A leucine on one strand of the nickel insertion protein from Cyanophyceae lay where two helices of an 87-residue minibinder came together on the target. Around it, the site took in neighbouring strands and a largely polar helix.

Target sequence: MLKIVSQPYAVQSPQQLEVVAVLETQVDDLSPQVVAYVMEQLLHHGALDVFTQAVGMKKSRTGLLLTAICPSDRAQICEQVLFRETTTLGIRHRLQERTILPREIRWVDTEYGRARVKITQRSDIYTVHPEYEDCAQLARQHQVPLLQIQRAVQSAGEGLIAI

Starting binder sequence: GEEEIIERFESLVEKFKEALGDPEFGALMDRWLKRVKEDEENFWFVARNLVRLFIYAIYYMGVNKEEVRKEFEEFKAFYEEEEAKAQ

Computed backbone of the complex, before any changes:
Amino acid sequence: MLKIVSQPYAVQSPQQLEVVAVLETQVDDLSPQVVAYVMEQLLHHGALDVFTQAVGMKKSRTGLLLTAICPSDRAQICEQVLFRETTTLGIRHRLQERTILPREIRWVDTEYGRARVKITQRSDIYTVHPEYEDCAQLARQHQVPLLQIQRAVQSAGEGLIAI
Amino acid sequence: GEEEIIERFESLVEKFKEALGDPEFGALMDRWLKRVKEDEENFWFVARNLVRLFIYAIYYMGVNKEEVRKEFEEFKAFYEEEEAKAQ
């Protein structure tokens, strides 16, 4: 749900620069289920994003290039996950700078319980995004559709930026 | 506060540069230190990036000098408490 803040002279929303680590490796002998498990483990240990790309490898083999993007201080544990859970013999790593929009994470209270929202500023517009996992947990606990929880959390989060 | 953190960053950047001997990584740390000193509005966000560079260097670039690692860990604990108070 979008909420517009119309205070053009009072709002400064600079883009932010941050450094991340990028880990890359190729695998050609893992089942899709193992690949999915590896991606879940990387995210659990702090990867910001994980994805695969089909690649042609030596001797006409088809493999996957697995890429994990993580905060620089999570690179070591993400590398350990890759060595433990895949057959790779080597992982490439580099630092990379990226531009992101400013964001805050806040707790809100709803009739269903507490959940987090991410508040992001895009120029002079604030957007509120309920945290999926928090909402899914509340939906399971209360036996209520996820969308109903998300609406309640969204509404509470919009109350935080109503000034 | 922030001035003390900047002074500790200046000291640590110098020590990491000496321990690593890597001009490109040294230049990267210098750029982030400059950003920390110049960005008053986003101080804690920018500062966190420099902390993360130190962590990366310790684990991937072979900062094996015990005194540098110990000084950084003491600073990291202090930094995290100050960041929490400011948030």

The structures and every effect on binding described here were computed, and none was measured. In the starting model, that target leucine, Leu95, met Phe25 and Leu28 of the binder's second helix and Tyr56 of its third. The third helix spanned the site, from target Gln16 to Glu79. Each mutant was made from, and compared with, the working design, meaning the best design up to that point.

## Mutant 1: Tyr59Asn

With Tyr59Asn, late in the binder's third helix, the modelled interface improved. The tyrosine had rested against Gln76 on the target's helix, and asparagine did the same. A small amide may have suited this polar neighbour better than a bulky ring, although the contacts alone did not explain the gain. Asn59 entered the working design.

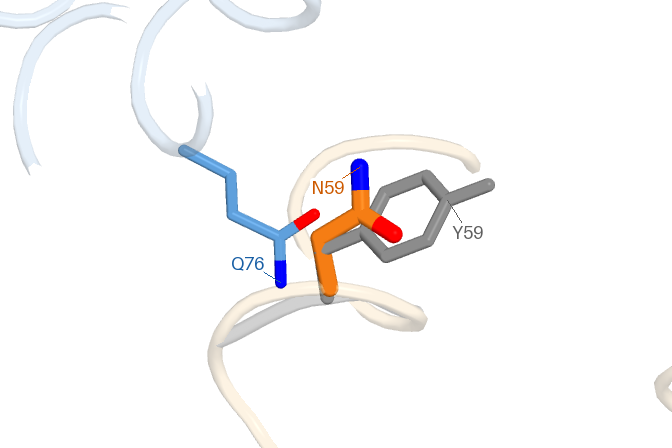
Binder mutation Tyr59Asn beside target Gln76, with the old side chain in gray, the new one in orange and the target residue in blue. Dashes in these pictures mark polar contacts in a single prediction; a bond that most other predictions lack is treated as absent in the text.

## Mutant 2: Asn59Asp

Asn59Asp, at the same position, left predicted binding about the same. Aspartate stayed against target Gln76 and added a backbone hydrogen bond with it, while binder Arg52 gained one with target Ser72. Neither these bonds nor the negative charge brought a net advantage, so Asn59 stayed.

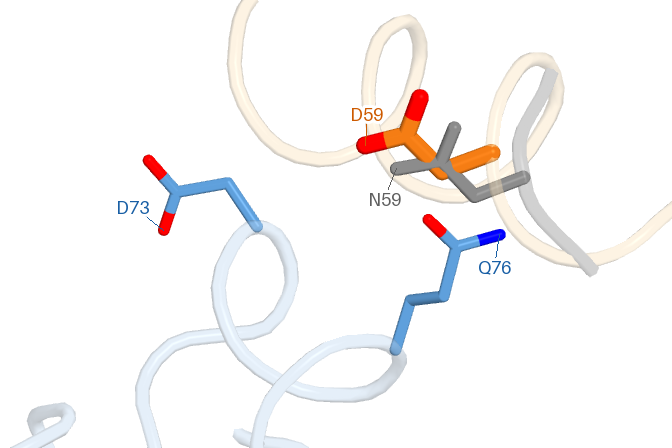
Binder mutation Asn59Asp with target Asp73 and Gln76.

## Mutant 3: Trp32Val

The Trp32Val mutant, altered in the second helix, was expected to be a stronger binder. Tryptophan had lain against target Leu17 and Glu18 and donated a hydrogen bond to Glu97, whereas valine reached only Leu17.

The surroundings shifted too. Binder Asn49 gained a hydrogen bond to the backbone of target Leu17, and binder Leu28 and Asn42 gained contact with target Leu95 and Gln16, respectively. Binder Arg35 lost its salt bridge to target Glu97, and binder Asn49 and Leu53 no longer pressed against target Val19. Removing the large ring plausibly let the helices settle more favorably on the strands. Val32 was carried forward.

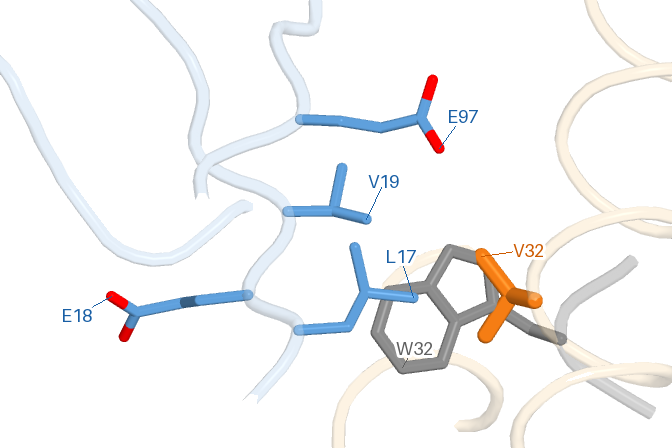
Binder mutation Trp32Val with target Leu17, Glu18, Val19 and Glu97.

## Mutant 4: Leu28Met

Leu28Met, a turn earlier in the second helix, gave a comparable predicted binder. The branched leucine had touched target Val19, Leu95 and Glu97, while the more flexible methionine kept only Leu95. Nonpolar contact with that leucine may have been enough at this position. The working design retained Leu28.

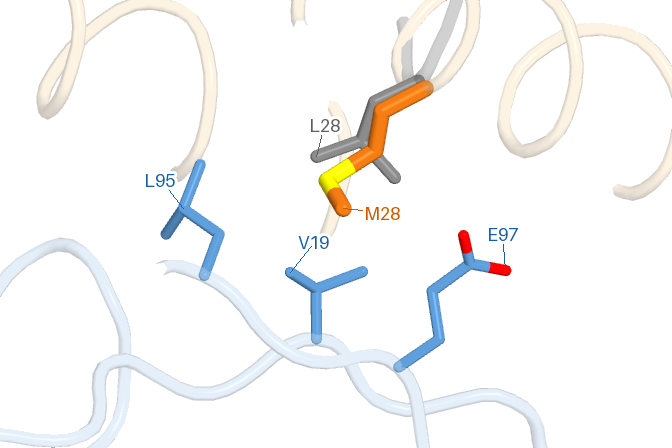
Binder mutation Leu28Met with target Val19, Leu95 and Glu97.

## Mutant 5: Tyr60Met

Tyr60Met, near the end of the third helix, produced a better predicted binder. Tyrosine had fitted against target Ala75, Gln76, Glu79 and His93, forming a hydrogen bond with Glu79. Methionine gave up that bond but kept all those neighbours. In addition, binder Leu53 regained contact with target Val19, and binder Tyr56 reached target Ala21.

A flexible, nonpolar side chain probably fitted between the target's helix and strand more easily than a rigid ring. The lost bond may have been worth little, since water can also satisfy an exposed glutamate. Met60 joined the working design.

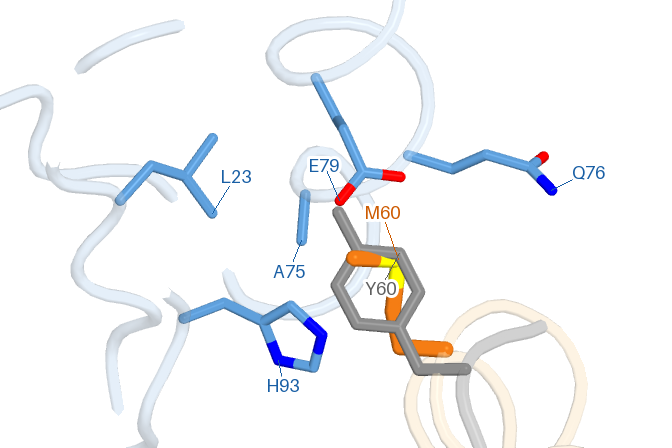
Binder mutation Tyr60Met with target Leu23, Ala75, Gln76, Glu79 and His93.

## Mutant 6: Asn49Trp

With Asn49Trp, in the third helix, the modelled interface deteriorated sharply. Asparagine had formed hydrogen bonds with the backbone of target Leu17 and Val19 while touching Glu18. Tryptophan lay against Glu18 and Val19 but made neither bond. Nearby, binder Arg35 lost contact with target Leu17, and binder Phe45 with target Leu17 and Glu18.

An asparagine amide can both donate and accept hydrogen bonds, which matches the exposed backbone of a strand. Tryptophan cannot reproduce that pairing and needs far more room. Both the lost bonds and the added bulk may have contributed, and this mutant could not separate them. Asn49 was kept.

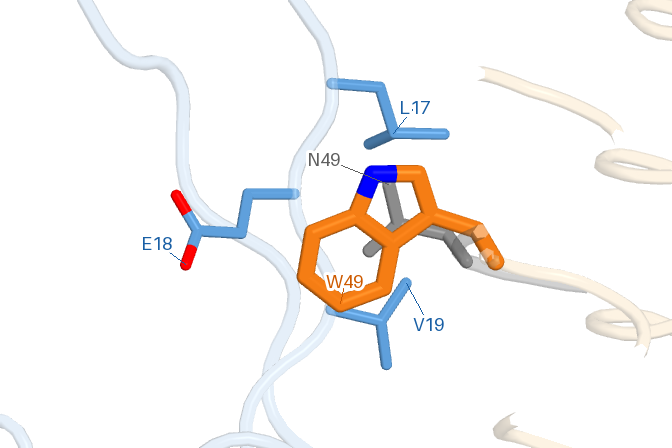
Binder mutation Asn49Trp with target Leu17, Glu18 and Val19.

## Mutant 7: Phe45Ala

Phe45Ala, early in the third helix, made little difference to predicted binding. The ring had spread across target Gln16, Leu17, Glu18 and Ile100, whereas alanine only grazed Gln16. Binder Val32, whose contact with target Leu17 had lapsed in the working design, recovered it, and binder Leu53 lost target Val19. Despite its broad footprint, the ring appeared dispensable. Removing it offered no gain, however, and Phe45 remained.

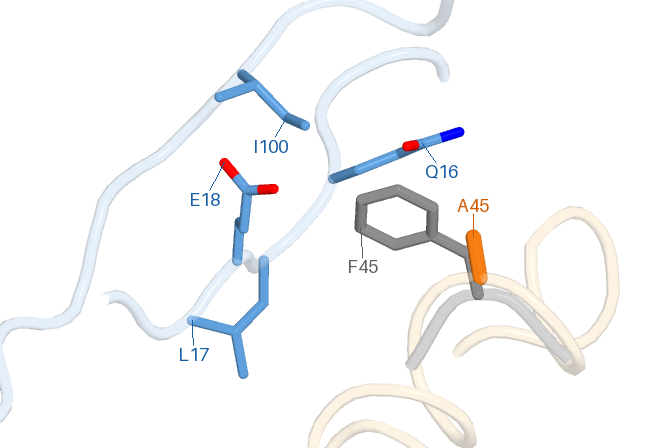
Binder mutation Phe45Ala with target Gln16, Leu17, Glu18 and Ile100.

## Mutant 8: Glu83Lys

The Glu83Lys mutant, with a charge reversed in the fourth helix, was expected to bind about as well as the working design. Neither side chain made lasting contact with the target, which probably explained the indifference. Binder Phe45 lost contact with target Leu17 and Glu18 at no evident cost. The mutation was set aside.

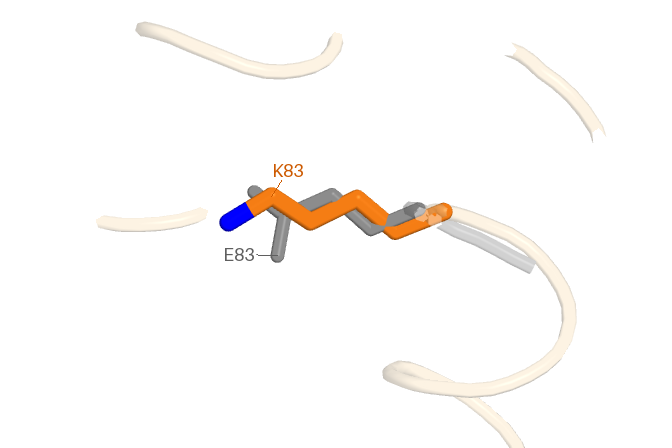
Binder mutation Glu83Lys, with no target residue near enough to be drawn.

## Mutant 9: Arg35Ser

After Arg35Ser, in the second helix, the modelled interface was neither better nor worse. Arginine had reached the backbone of target Gln15 with a hydrogen bond and leaned on Leu17. The much shorter serine merely brushed Leu17, and binder Phe45 lost its own contact with that residue. A bond between a flexible side chain and a target loop may have offered little net stabilization. Arg35 was left in place.

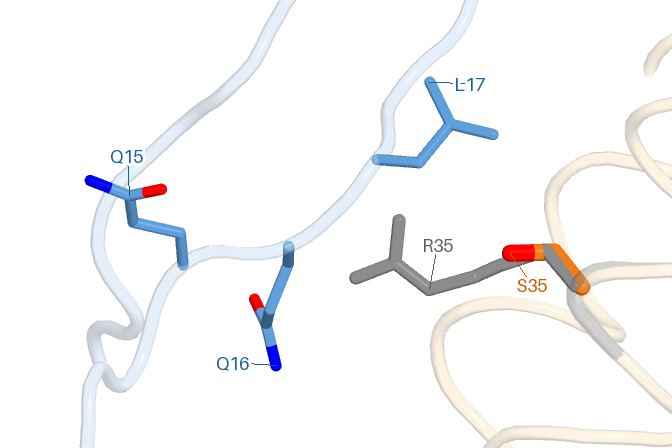
Binder mutation Arg35Ser with target Gln15, Gln16 and Leu17.

## Mutant 10: Val46His

Val46His, in the third helix, left predicted affinity essentially unchanged. Valine had made no persistent contact with the target, and histidine only just reached target Leu17. Binder Arg35 exchanged its hydrogen bond to target Gln15 for a salt bridge with Glu97. Binder Asn49 lost its bond to target Leu17 and its contact with Glu18 but kept the bond to Val19, suggesting that partial pairing with the strand could suffice. The mutation was not adopted.

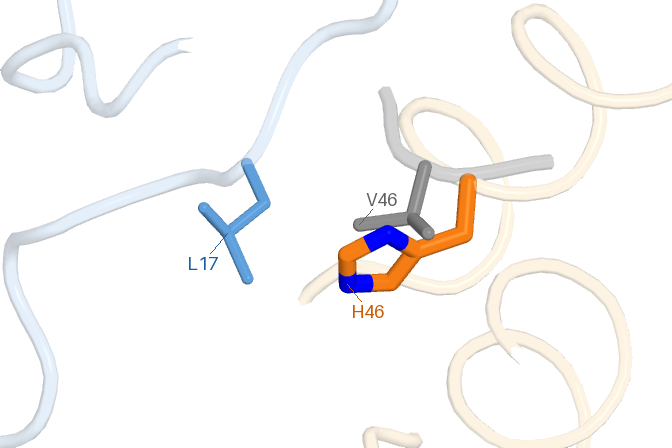
Binder mutation Val46His with target Leu17.

## Mutant 11: Tyr56His

Tyr56His, further along the third helix, yielded a predicted binder of similar strength. Tyrosine had contacted target Ala21, Ser72, Ala75 and Leu95 and formed a hydrogen bond with His93. Histidine kept Ser72 and Leu95 and bonded instead to the Ser72 backbone. Binder Asn59 gained a backbone hydrogen bond with target Gln76, while binder Leu53 lost target Val19. The new bonds may have offset the smaller ring's reduced reach. Tyr56 stayed.

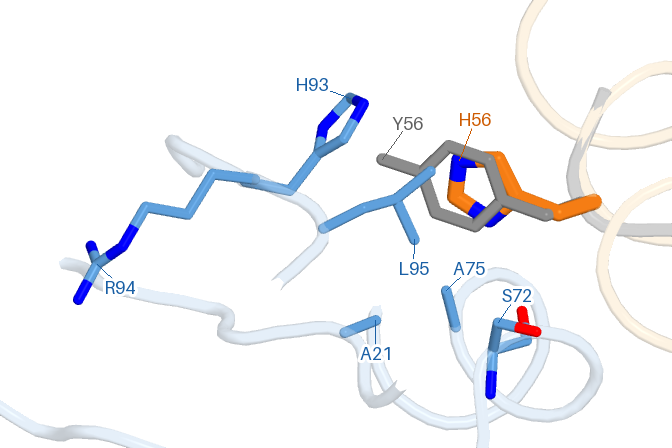
Binder mutation Tyr56His with target Ala21, Ser72, Ala75, His93, Arg94 and Leu95.

## Mutant 12: Leu53Ile

With Leu53Ile, in the middle of the third helix, the modelled interface held level. Both isomers sat against target Val19 and Leu95, consistent with a nonpolar patch that accepted either shape. Binder Tyr56 gained packing against target His93, and binder Arg52 lost its backbone hydrogen bond with target Ser72. Leu53 was retained.

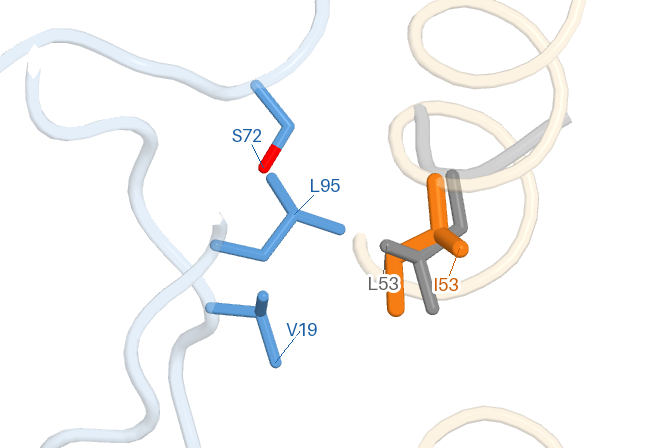
Binder mutation Leu53Ile with target Val19, Ser72 and Leu95.

## Mutant 13: Met61Lys

Met61Lys had no appreciable effect on predicted binding. Although this position followed Met60 in the binder's third helix, neither methionine nor lysine engaged the target. Successive helical residues point about 100 degrees apart, so one can lie in an interface while the next faces elsewhere. Met61 remained.

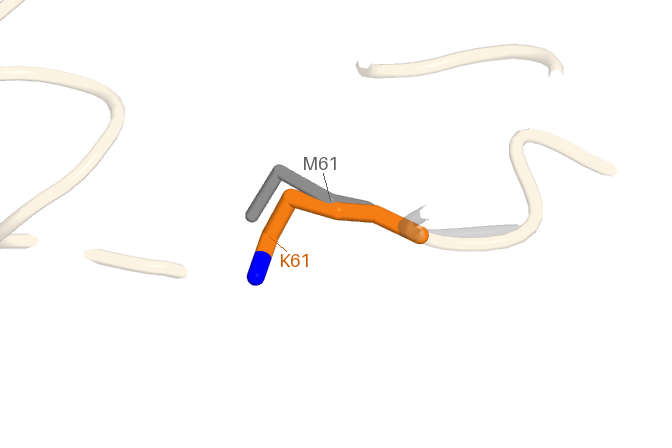
Binder mutation Met61Lys, with no target residue close enough to appear.

## Mutant 14: Glu41Ser

The Glu41Ser mutant, changed in the loop before the third helix, was expected to be neither a stronger nor a weaker binder. Glutamate had no regular partner on the target, and serine only skimmed target Pro14. The position seemed too peripheral for this change to matter, and Glu41 was kept.

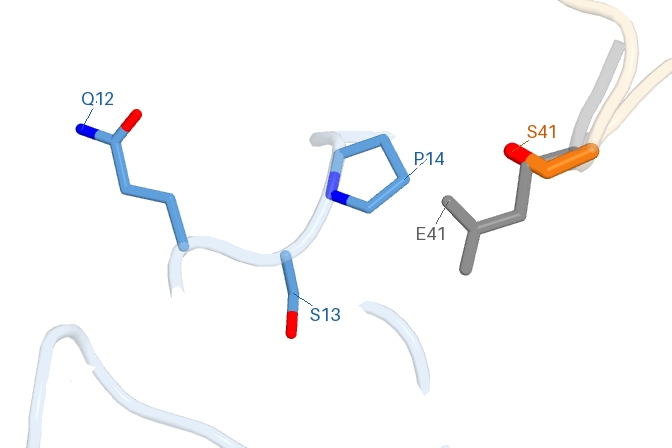
Binder mutation Glu41Ser with target Gln12, Ser13 and Pro14.

## Mutant 15: Phe45Asn

Phe45Asn gave a predicted binder on a par with the working design. Asparagine kept contact with target Gln16 but gave up Leu17, Glu18 and Ile100. As with alanine here, binder Val32 picked up target Leu17 and binder Leu53 lost target Val19. Both replacements suggested that the ring was optional, perhaps because Val32 partly compensated. The working design was unchanged.

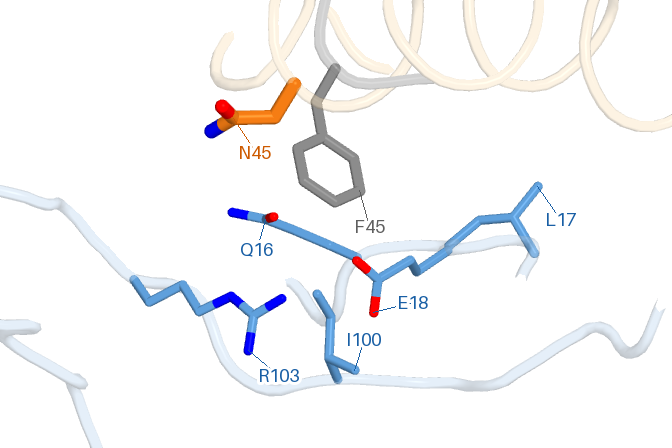
Binder mutation Phe45Asn with target Gln16, Leu17, Glu18, Ile100 and Arg103.

## Mutant 16: Arg52Gln

Arg52Gln, in the third helix, left the modelled interface about as good as before. Glutamine preserved arginine's backbone hydrogen bond with target Ser72 and its contact with Asp73, but not the salt bridge to that aspartate. Binder Val32 gained contact with target Leu17 as binder Phae45 lost it. The charge pair apparently added little, as is common where water competes for both partners. Arg52 stayed.

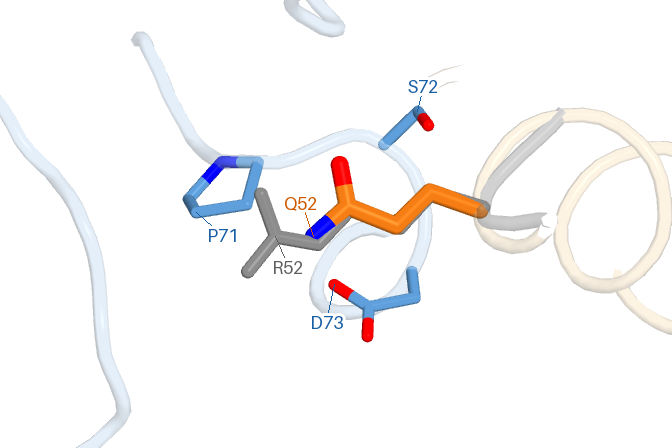
Binder mutation Arg52Gln with target Pro71, Ser72 and Asp73.

## The resulting design

The best design combined Trp32Val, Tyr59Asn and Tyr60Met. It was a far better predicted binder than the starting design, and its interface was modelled with confidence.

Final binder sequence: GEEEIIERFESLVEKFKEALGDPEFGALMDRVLKRVKEDEENFWFVARNLVRLFIYAINMMGVNKEEVRKEFEEFKAFYEEEEAKAQ

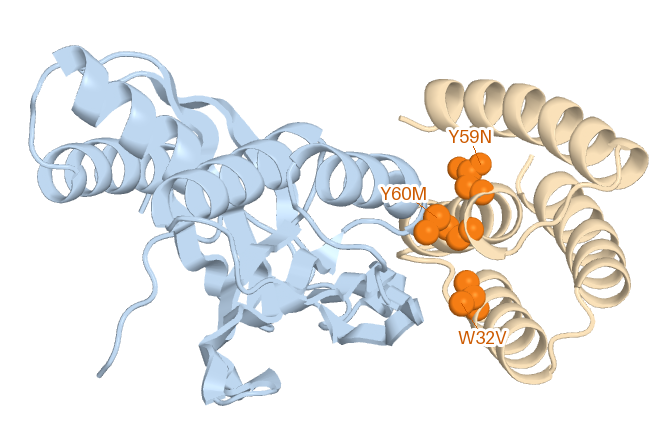
The whole final complex, with the target in pale blue, the binder in pale orange and the side chains that differ from the start as orange spheres.

## What the predictions favored

The predictions favored a binder whose third helix linked the target's strands to its polar helix. At one end, the small amide of binder Asn49 paired with the backbone of target Leu17 and Val19. At the other, flexible methionine was preferred to tyrosine at binder position 60, against target Ala75, Gln76, Glu79 and His93. Between them, binder Phe25, Leu28, Leu53 and Tyr56 covered target Leu95. Similar nonpolar side chains served at positions 28 and 53, and a smaller hydrogen-bonding ring at 56, while position 25 went untested.

Compact side chains were favored at binder positions 32 and 59: valine at the first, and asparagine or aspartate at the second. The ring at 45 and the charges at 35 and 52 were individually dispensable, and the mutations at 41, 46, 61 and 83 offered no predicted gain. The choices to avoid were tryptophan at 32, tyrosine at 59 or 60 and, above all, tryptophan at 49, where the predictions favored a short side chain able to hydrogen-bond to the target's backbone.